Side-chain swaps in a minibinder against a putative Se/S carrier protein

The surface covered by the binder was made of one face of a helix, neighbouring strands and the loops beside them, and it mixed hydrophobic side chains with polar and charged ones. It belonged to a putative Se/S carrier protein-like domain-containing protein from Eubacteriales. All structures and effects on binding described here were a prediction model's estimates, presumably reasonable but never measured.

Target sequence: MSSSIYVITFNSTHHAIRFEKILKELNFVITTIPTPREISSSCGLSIKFEEKAFEDIKFNIKKFDIEYYGIFKVTKLNNGKKEILKLS

Starting minibinder, 64 residues: PPLSPDLKRQLHRLMVDWYKKASLEERRDFLEYSLTGFPPDEQDVVRAFHKRAAEIDVEDAAAQ

Structure prediction before any mutation:
Amino acid sequence: MSSSIYVITFNSTHHAIRFEKILKELNFVITTIPTPREISSSCGLSIKFEEKAFEDIKFNIKKFDIEYYGIFKVTKLNNGKKEILKLS
Amino acid sequence: PPLSPDLKRQLHRLMVDWYKKASLEERRDFLEYSLTGFPPDEQDVVRAFHKRAAEIDVEDAAAQ
């Protein structure tokens, strides 16, 4: 149940750091984490955020014209496998 | 075009801050991943991070 995380991934470290800074300034609850290995983006750091913030995150991506690779829901299954769902 | 010096410093800080809070297995995994998970122009940051990470590992072991 609480085994899912939401991440924004990038192909540029520049965009990752800039969006992290923007979201922090807007008081989003976020954490910078290593990009899940199952996601083939070229930036090794991603932004983890809360599910309830997803619509606001999407709004700010458009508002600030943020380039990103994808937004994913990553669920750790009981059998040790991960389910990767691309949301955007 | 490479990251600015300020952005490289910020990248290094983010990597170190995460590493300090990571479990031993997470640390080992990321050290391996970081060799290929960042573009070539950021490899100077990765090398500096690896040096700092080794210091953190020694400090943590000494504190045990």

The binder's Leu3, Leu7, Gln10 and Leu11 lay along the target helix carrying Thr13, His14 and Ile17. Further along the binder's first helix, Leu14 and Trp18 covered the target strand from Thr32 to Pro34. Asp29 and Glu32 of its second helix paired with target Arg37, while Phe38 rested on target Gly44 and Leu45. Each candidate was made by swapping residues in the template, the best binder up to that point. Residues below are the binder's unless assigned to the target.

The first candidate combined Leu14Phe with Glu42Phe and gave a large predicted loss. Leu14 had rested on target Thr32, and Glu42, in the third helix, had hydrogen-bonded to target Thr13. With the two rings in place, the binder could not be positioned reliably. Crowding or the missing hydrogen bond could have been responsible.

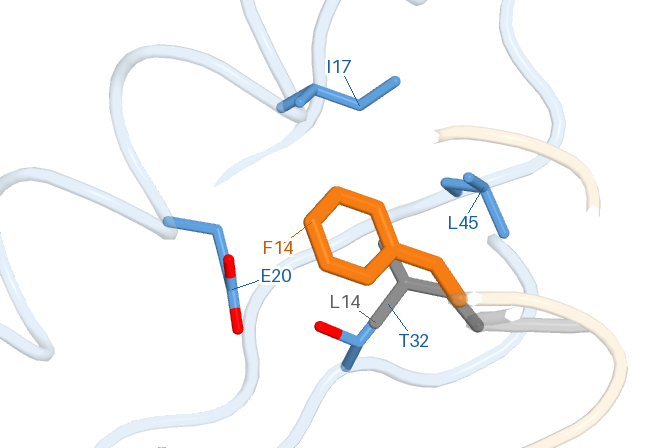
Leu14Phe beside target Ile17, Glu20, Thr32 and Leu45, with the old side chain gray, the new one orange and target residues blue. Here and below, any dashes link polar atoms that lie close in one sampled model; the text follows the consensus of the predictions, so the two can differ.

Trp18Leu with Glu32Asp was predicted to be neutral, and the template was kept. Leucine still covered target Ile33 and Pro34 and also reached target Thr32, whereas the shorter aspartate lost the salt bridge to target Arg37. Neither the large ring nor that bridge seemed essential, although opposing effects may have cancelled.

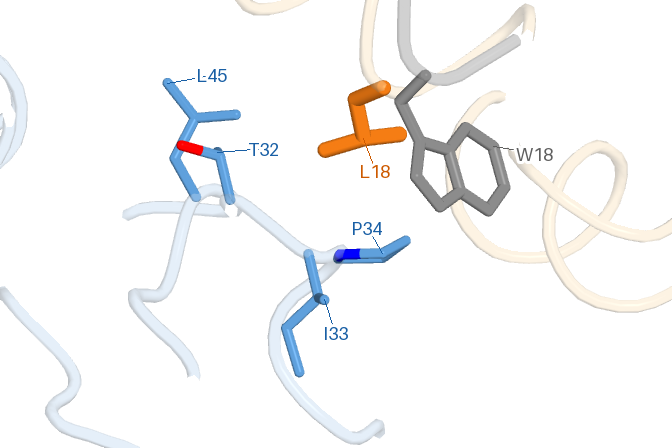
Trp18Leu with target Thr32, Ile33, Pro34 and Leu45.

A candidate carrying Leu3Ser and Pro39Tyr was far less likely to bind, by the model. Leu3, in the opening loop, had lain against target Thr13 and His14, while Pro39 only grazed target Ser42. No dependable complex emerged, and the lost hydrophobic cover could not be separated from the added bulk.

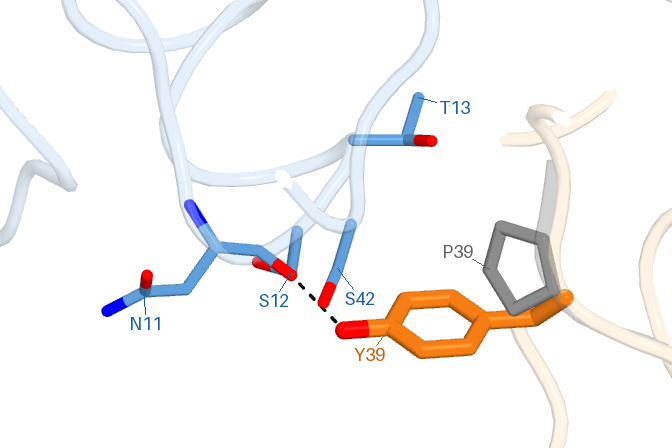
Pro39Tyr near target Asn11, Ser12, Thr13 and Ser42.

Leu3Met together with Gln10Leu was predicted to be deleterious. The swaps replaced the branched side chain on target Thr13 and His14 with a flexible one, and removed the amide beside target Ile17. The binding arrangement became uncertain, and neither swap could be singled out.

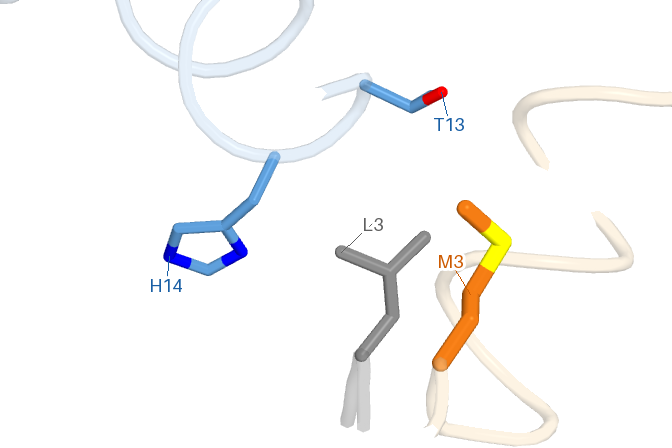
Leu3Met beside target Thr13 and His14.

Leu3Tyr alone brought a large predicted loss. The leucine's fit against target Thr13 and His14 gave way to no trustworthy placement, suggesting that this spot accommodated a long, rigid phenol poorly.

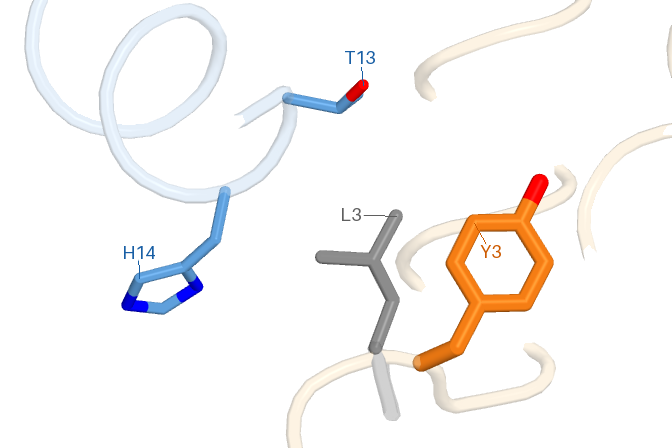
Leu3Tyr with target Thr13 and His14.

Pairing Leu14Asn with Asp29Leu was predicted to be strongly deleterious. One swap put a polar amide where leucine had met target Thr32, and the other removed a negative charge facing target Arg37. Either could explain why the model found no convincing complex.

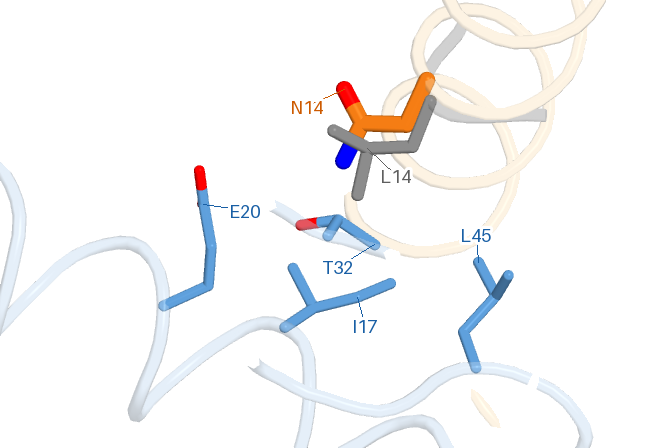
Leu14Asn, overlaid on the template's pose, with target Ile17, Glu20, Thr32 and Leu45.

With Leu3Asn, the candidate was less likely to bind, by the model. Its position on the target was unresolved. Asparagine is close to leucine in size but polar, so the contact with target Thr13 and His14 probably depended on hydrophobic character as well as shape.

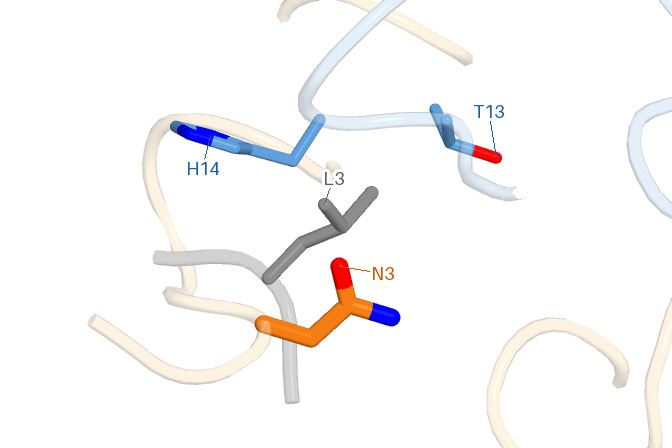
Leu3Asn next to target Thr13 and His14.

Leu3Phe with Asp29Gly produced a predicted loss. Phenylalanine offered target Thr13 and His14 a broader, flatter group than leucine, while glycine gave up the salt bridge to target Arg37 and may have loosened the second helix. Without a reliable structure, their shares remained unknown.

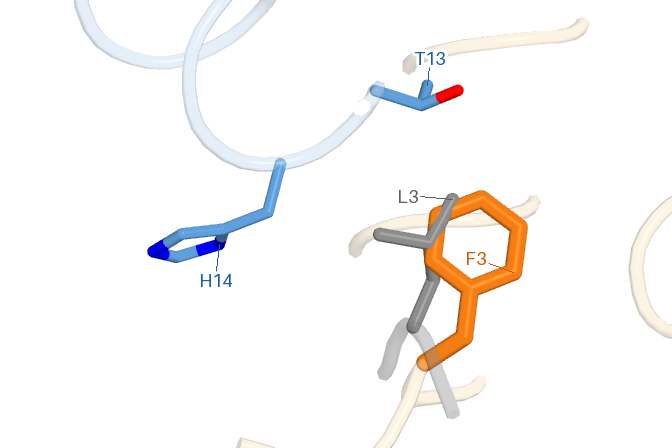
Leu3Phe alongside target Thr13 and His14.

Tyr33Gln gave a predicted gain and became the template. The tyrosine, in the second helix, had leaned on target Gly44, whereas the glutamine lay against target Arg37. A flexible polar side chain may have suited these target loops, with their charge and accessible backbone, better than an aromatic ring.

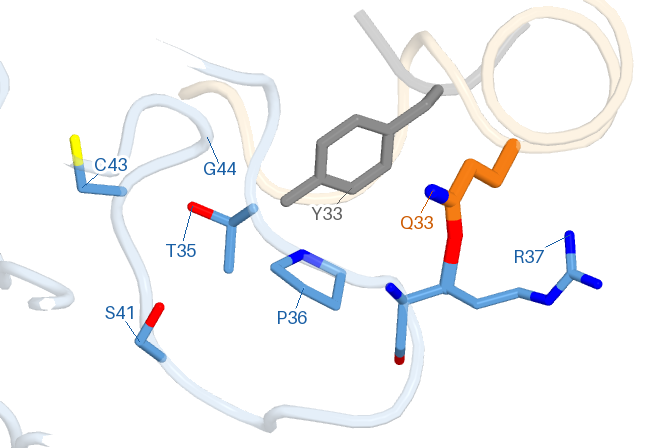
Tyr33Gln among target Thr35, Pro36, Arg37, Ser41, Cys43 and Gly44.

On this template, Leu11Tyr was predicted to be strongly deleterious. Leu11 had bridged target Thr13 and Leu45, where helix meets strand, and the tyrosine version could not be placed with confidence. The space was probably too tight for the ring.

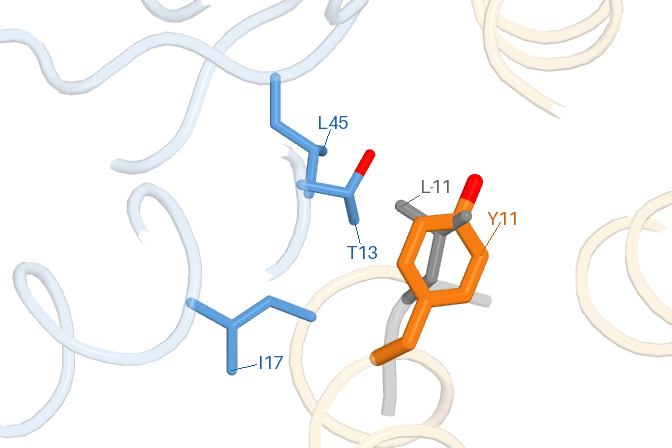
Leu11Tyr with target Thr13, Ile17 and Leu45.

Leu14Gln made the binder far less likely to bind, by the model. Yet the glutamine kept the contact with target Thr32 and added a hydrogen bond to target Glu20, while Phe30 reached target Leu45. These contacts did not explain the result. Possibly the cost of stripping water from an amide outweighed the new bond.

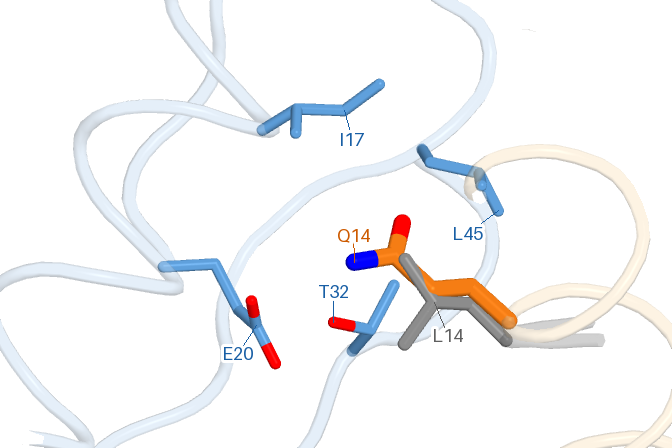
Leu14Gln amid target Ile17, Glu20, Thr32 and Leu45.

Phe38Tyr led to a predicted loss. The ring stayed on target Gly44, but the backbone hydrogen bond between that residue and binder Gly37 disappeared, as did the contacts of Leu3 with target His14 and Leu7 with target Ile17. New interactions, including a salt bridge from Asp29 to target Lys76, apparently did not compensate. The added hydroxyl may have shifted how the binder's loop sat.

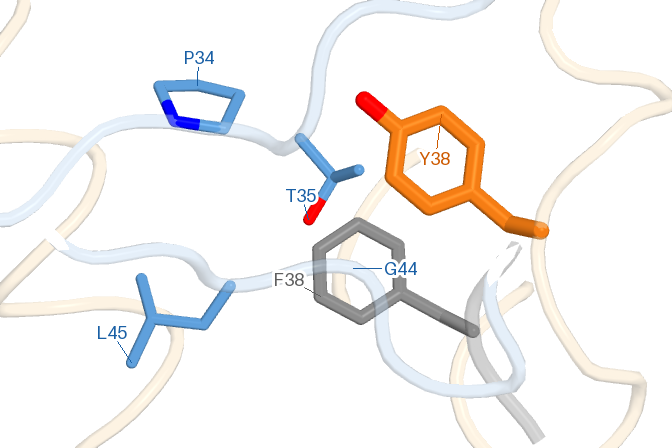
Phe38Tyr near target Pro34, Thr35, Gly44 and Leu45.

Arg28Lys with Glu42Leu was predicted to be highly deleterious. Arg28 had made no lasting contact with the target, whereas Glu42 had supplied a hydrogen bond to target Thr13 that leucine cannot form. No reliable complex was obtained. Glu42Leu was the likelier cause, though it was not tested alone.

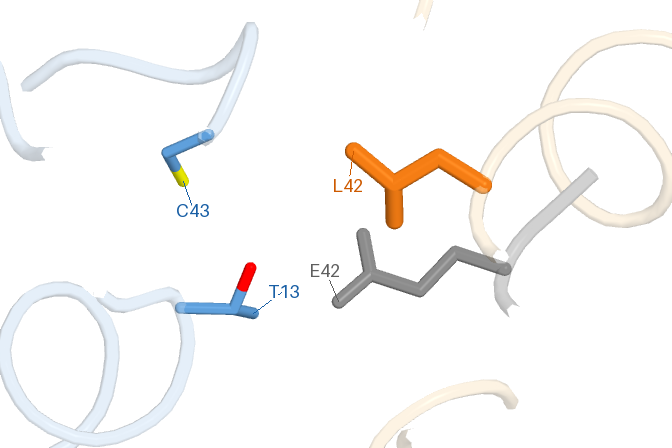
Glu42Leu beside target Thr13 and Cys43.

Gln10Ala and Leu14Met together were predicted to be neutral and were not carried forward. Alanine, like the glutamine in this template, only brushed target Ile17. Methionine kept the leucine's contact with target Thr32 and spread onto target Ile17, Glu20 and Leu45. A flexible hydrophobic chain thus seemed acceptable here, although its wider reach brought the pair no net advantage.

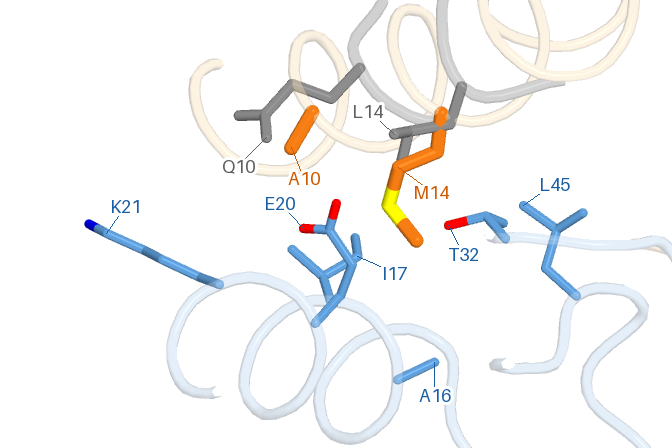
Leu14Met and Gln10Ala with target Ala16, Ile17, Glu20, Lys21, Thr32 and Leu45.

A large predicted loss followed Leu11Ser. Serine scarcely reached target Thr13 and Leu45, which leucine had covered. Leu3 also slipped off target His14, and Gly37 lost its backbone bond to target Gly44. Taken with the tyrosine result, this suggested that position 11 needed a medium-sized hydrophobic group.

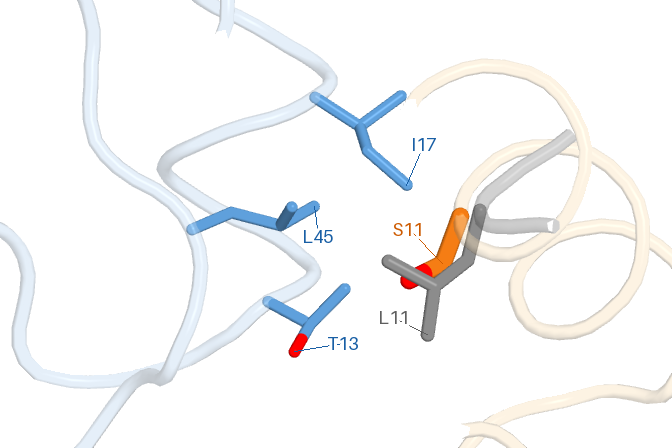
Leu11Ser near target Thr13, Ile17 and Leu45.

The combination of Trp18Tyr and Pro39Ala was predicted to be beneficial, and both swaps joined Gln33 in the template. Tyrosine covered target Ile33 and Pro34 as tryptophan had, and alanine gave up the proline's marginal contact with target Ser42. Elsewhere, Asp29 gained a salt bridge to target Arg37, Phe30 met target Leu45, and Glu42 settled against target Thr13. The interface may have seated better as a whole, but neither swap could be credited alone.

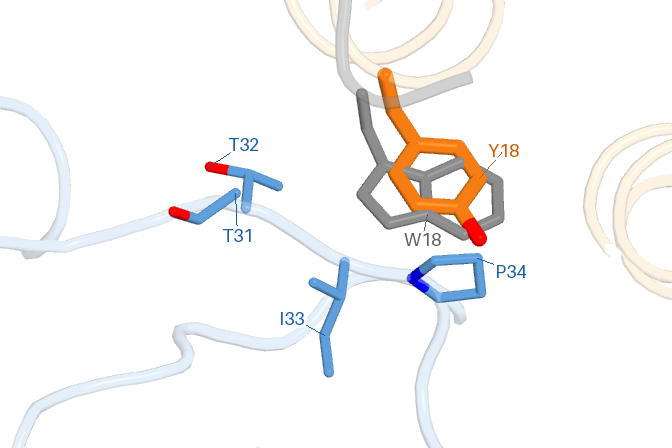
Trp18Tyr along target Thr31, Thr32, Ile33 and Pro34.

Leu11Tyr, tried on the updated template, again gave a large predicted loss. Removing the leucine from target Thr13 and Leu45 left no credible binding arrangement, so the intervening swaps had apparently made no room for the ring.

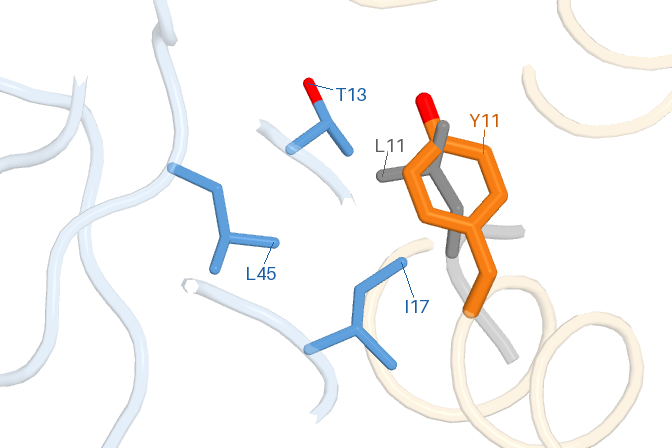
Leu11Tyr beside target Thr13, Ile17 and Leu45.

The Gln10Tyr candidate was much less likely to bind, by the model. Glutamine had lain against target Ile17, and with tyrosine the binder's placement became doubtful. Since alanine had been tolerated here alongside Met14, excess bulk was a plausible cause.

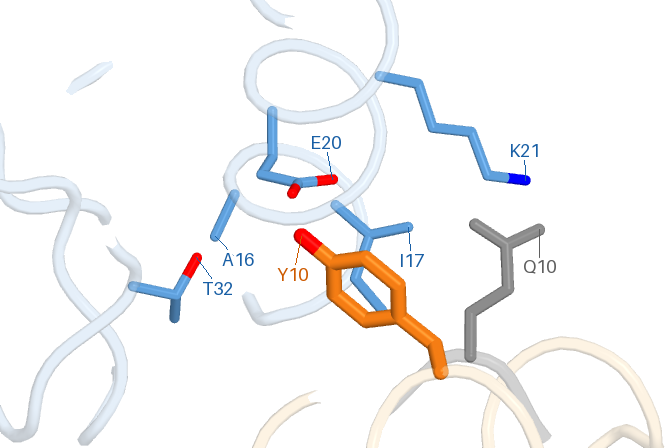
Gln10Tyr with target Ala16, Ile17, Glu20, Lys21 and Thr32.

Leu7Glu yielded a predicted gain and was kept. Where leucine had simply rested on target His14, glutamate hydrogen-bonded to it and also lay against target Ile17, while Gln10 gained a hydrogen bond to target Glu20. Glutamate probably suited this mixed patch because its carboxylate could engage the histidine while its methylene groups covered the isoleucine.

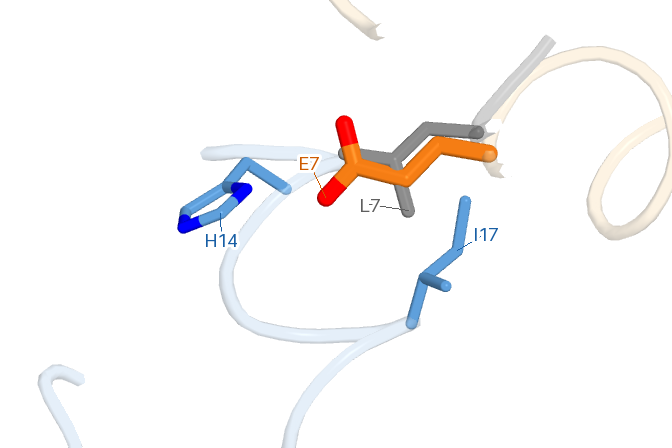
Leu7Glu next to target His14 and Ile17.

That candidate was the best overall, carrying Leu7Glu, Trp18Tyr, Tyr33Gln and Pro39Ala. It represented a large predicted gain over the start, and its interface was modelled with confidence. In this complex, Gln33 hydrogen-bonded to the backbone of target Thr35.

Final sequence: PPLSPDEKRQLHRLMVDYYKKASLEERRDFLEQSLTGFAPDEQDVVRAFHKRAAEIDVEDAAAQ

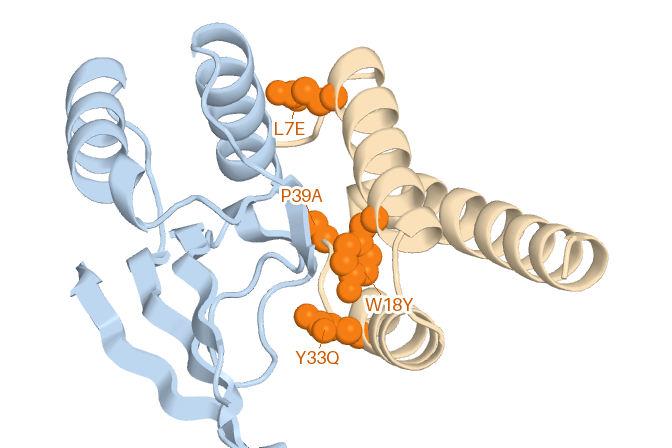
The whole final complex, with the target pale blue, the binder pale orange and the side chains that differ from the start as orange spheres.

For this target, the predictions favored closely fitted hydrophobic groups: Leu3 on target Thr13 and His14, Leu11 between target Thr13 and Leu45, leucine or perhaps methionine at position 14 over target Thr32, and Phe30 and Phe38 around target Leu45. Position 18 was more permissive, with tyrosine, tryptophan and leucine all covering target Ile33 and Pro34. Around this core, the favored design offered polar partners: Glu7 for target His14, Gln10 for target Glu20, Gln33 for the target's loop backbone, Glu42 for target Thr13, and acidic residues near target Arg37. The predictions argued against tyrosine at positions 3, 10, 11 and 38, against small or amide-bearing polar residues in place of Leu3, Leu11 and Leu14, and, less certainly because those swaps came in pairs, against removing the acids at positions 29 and 42.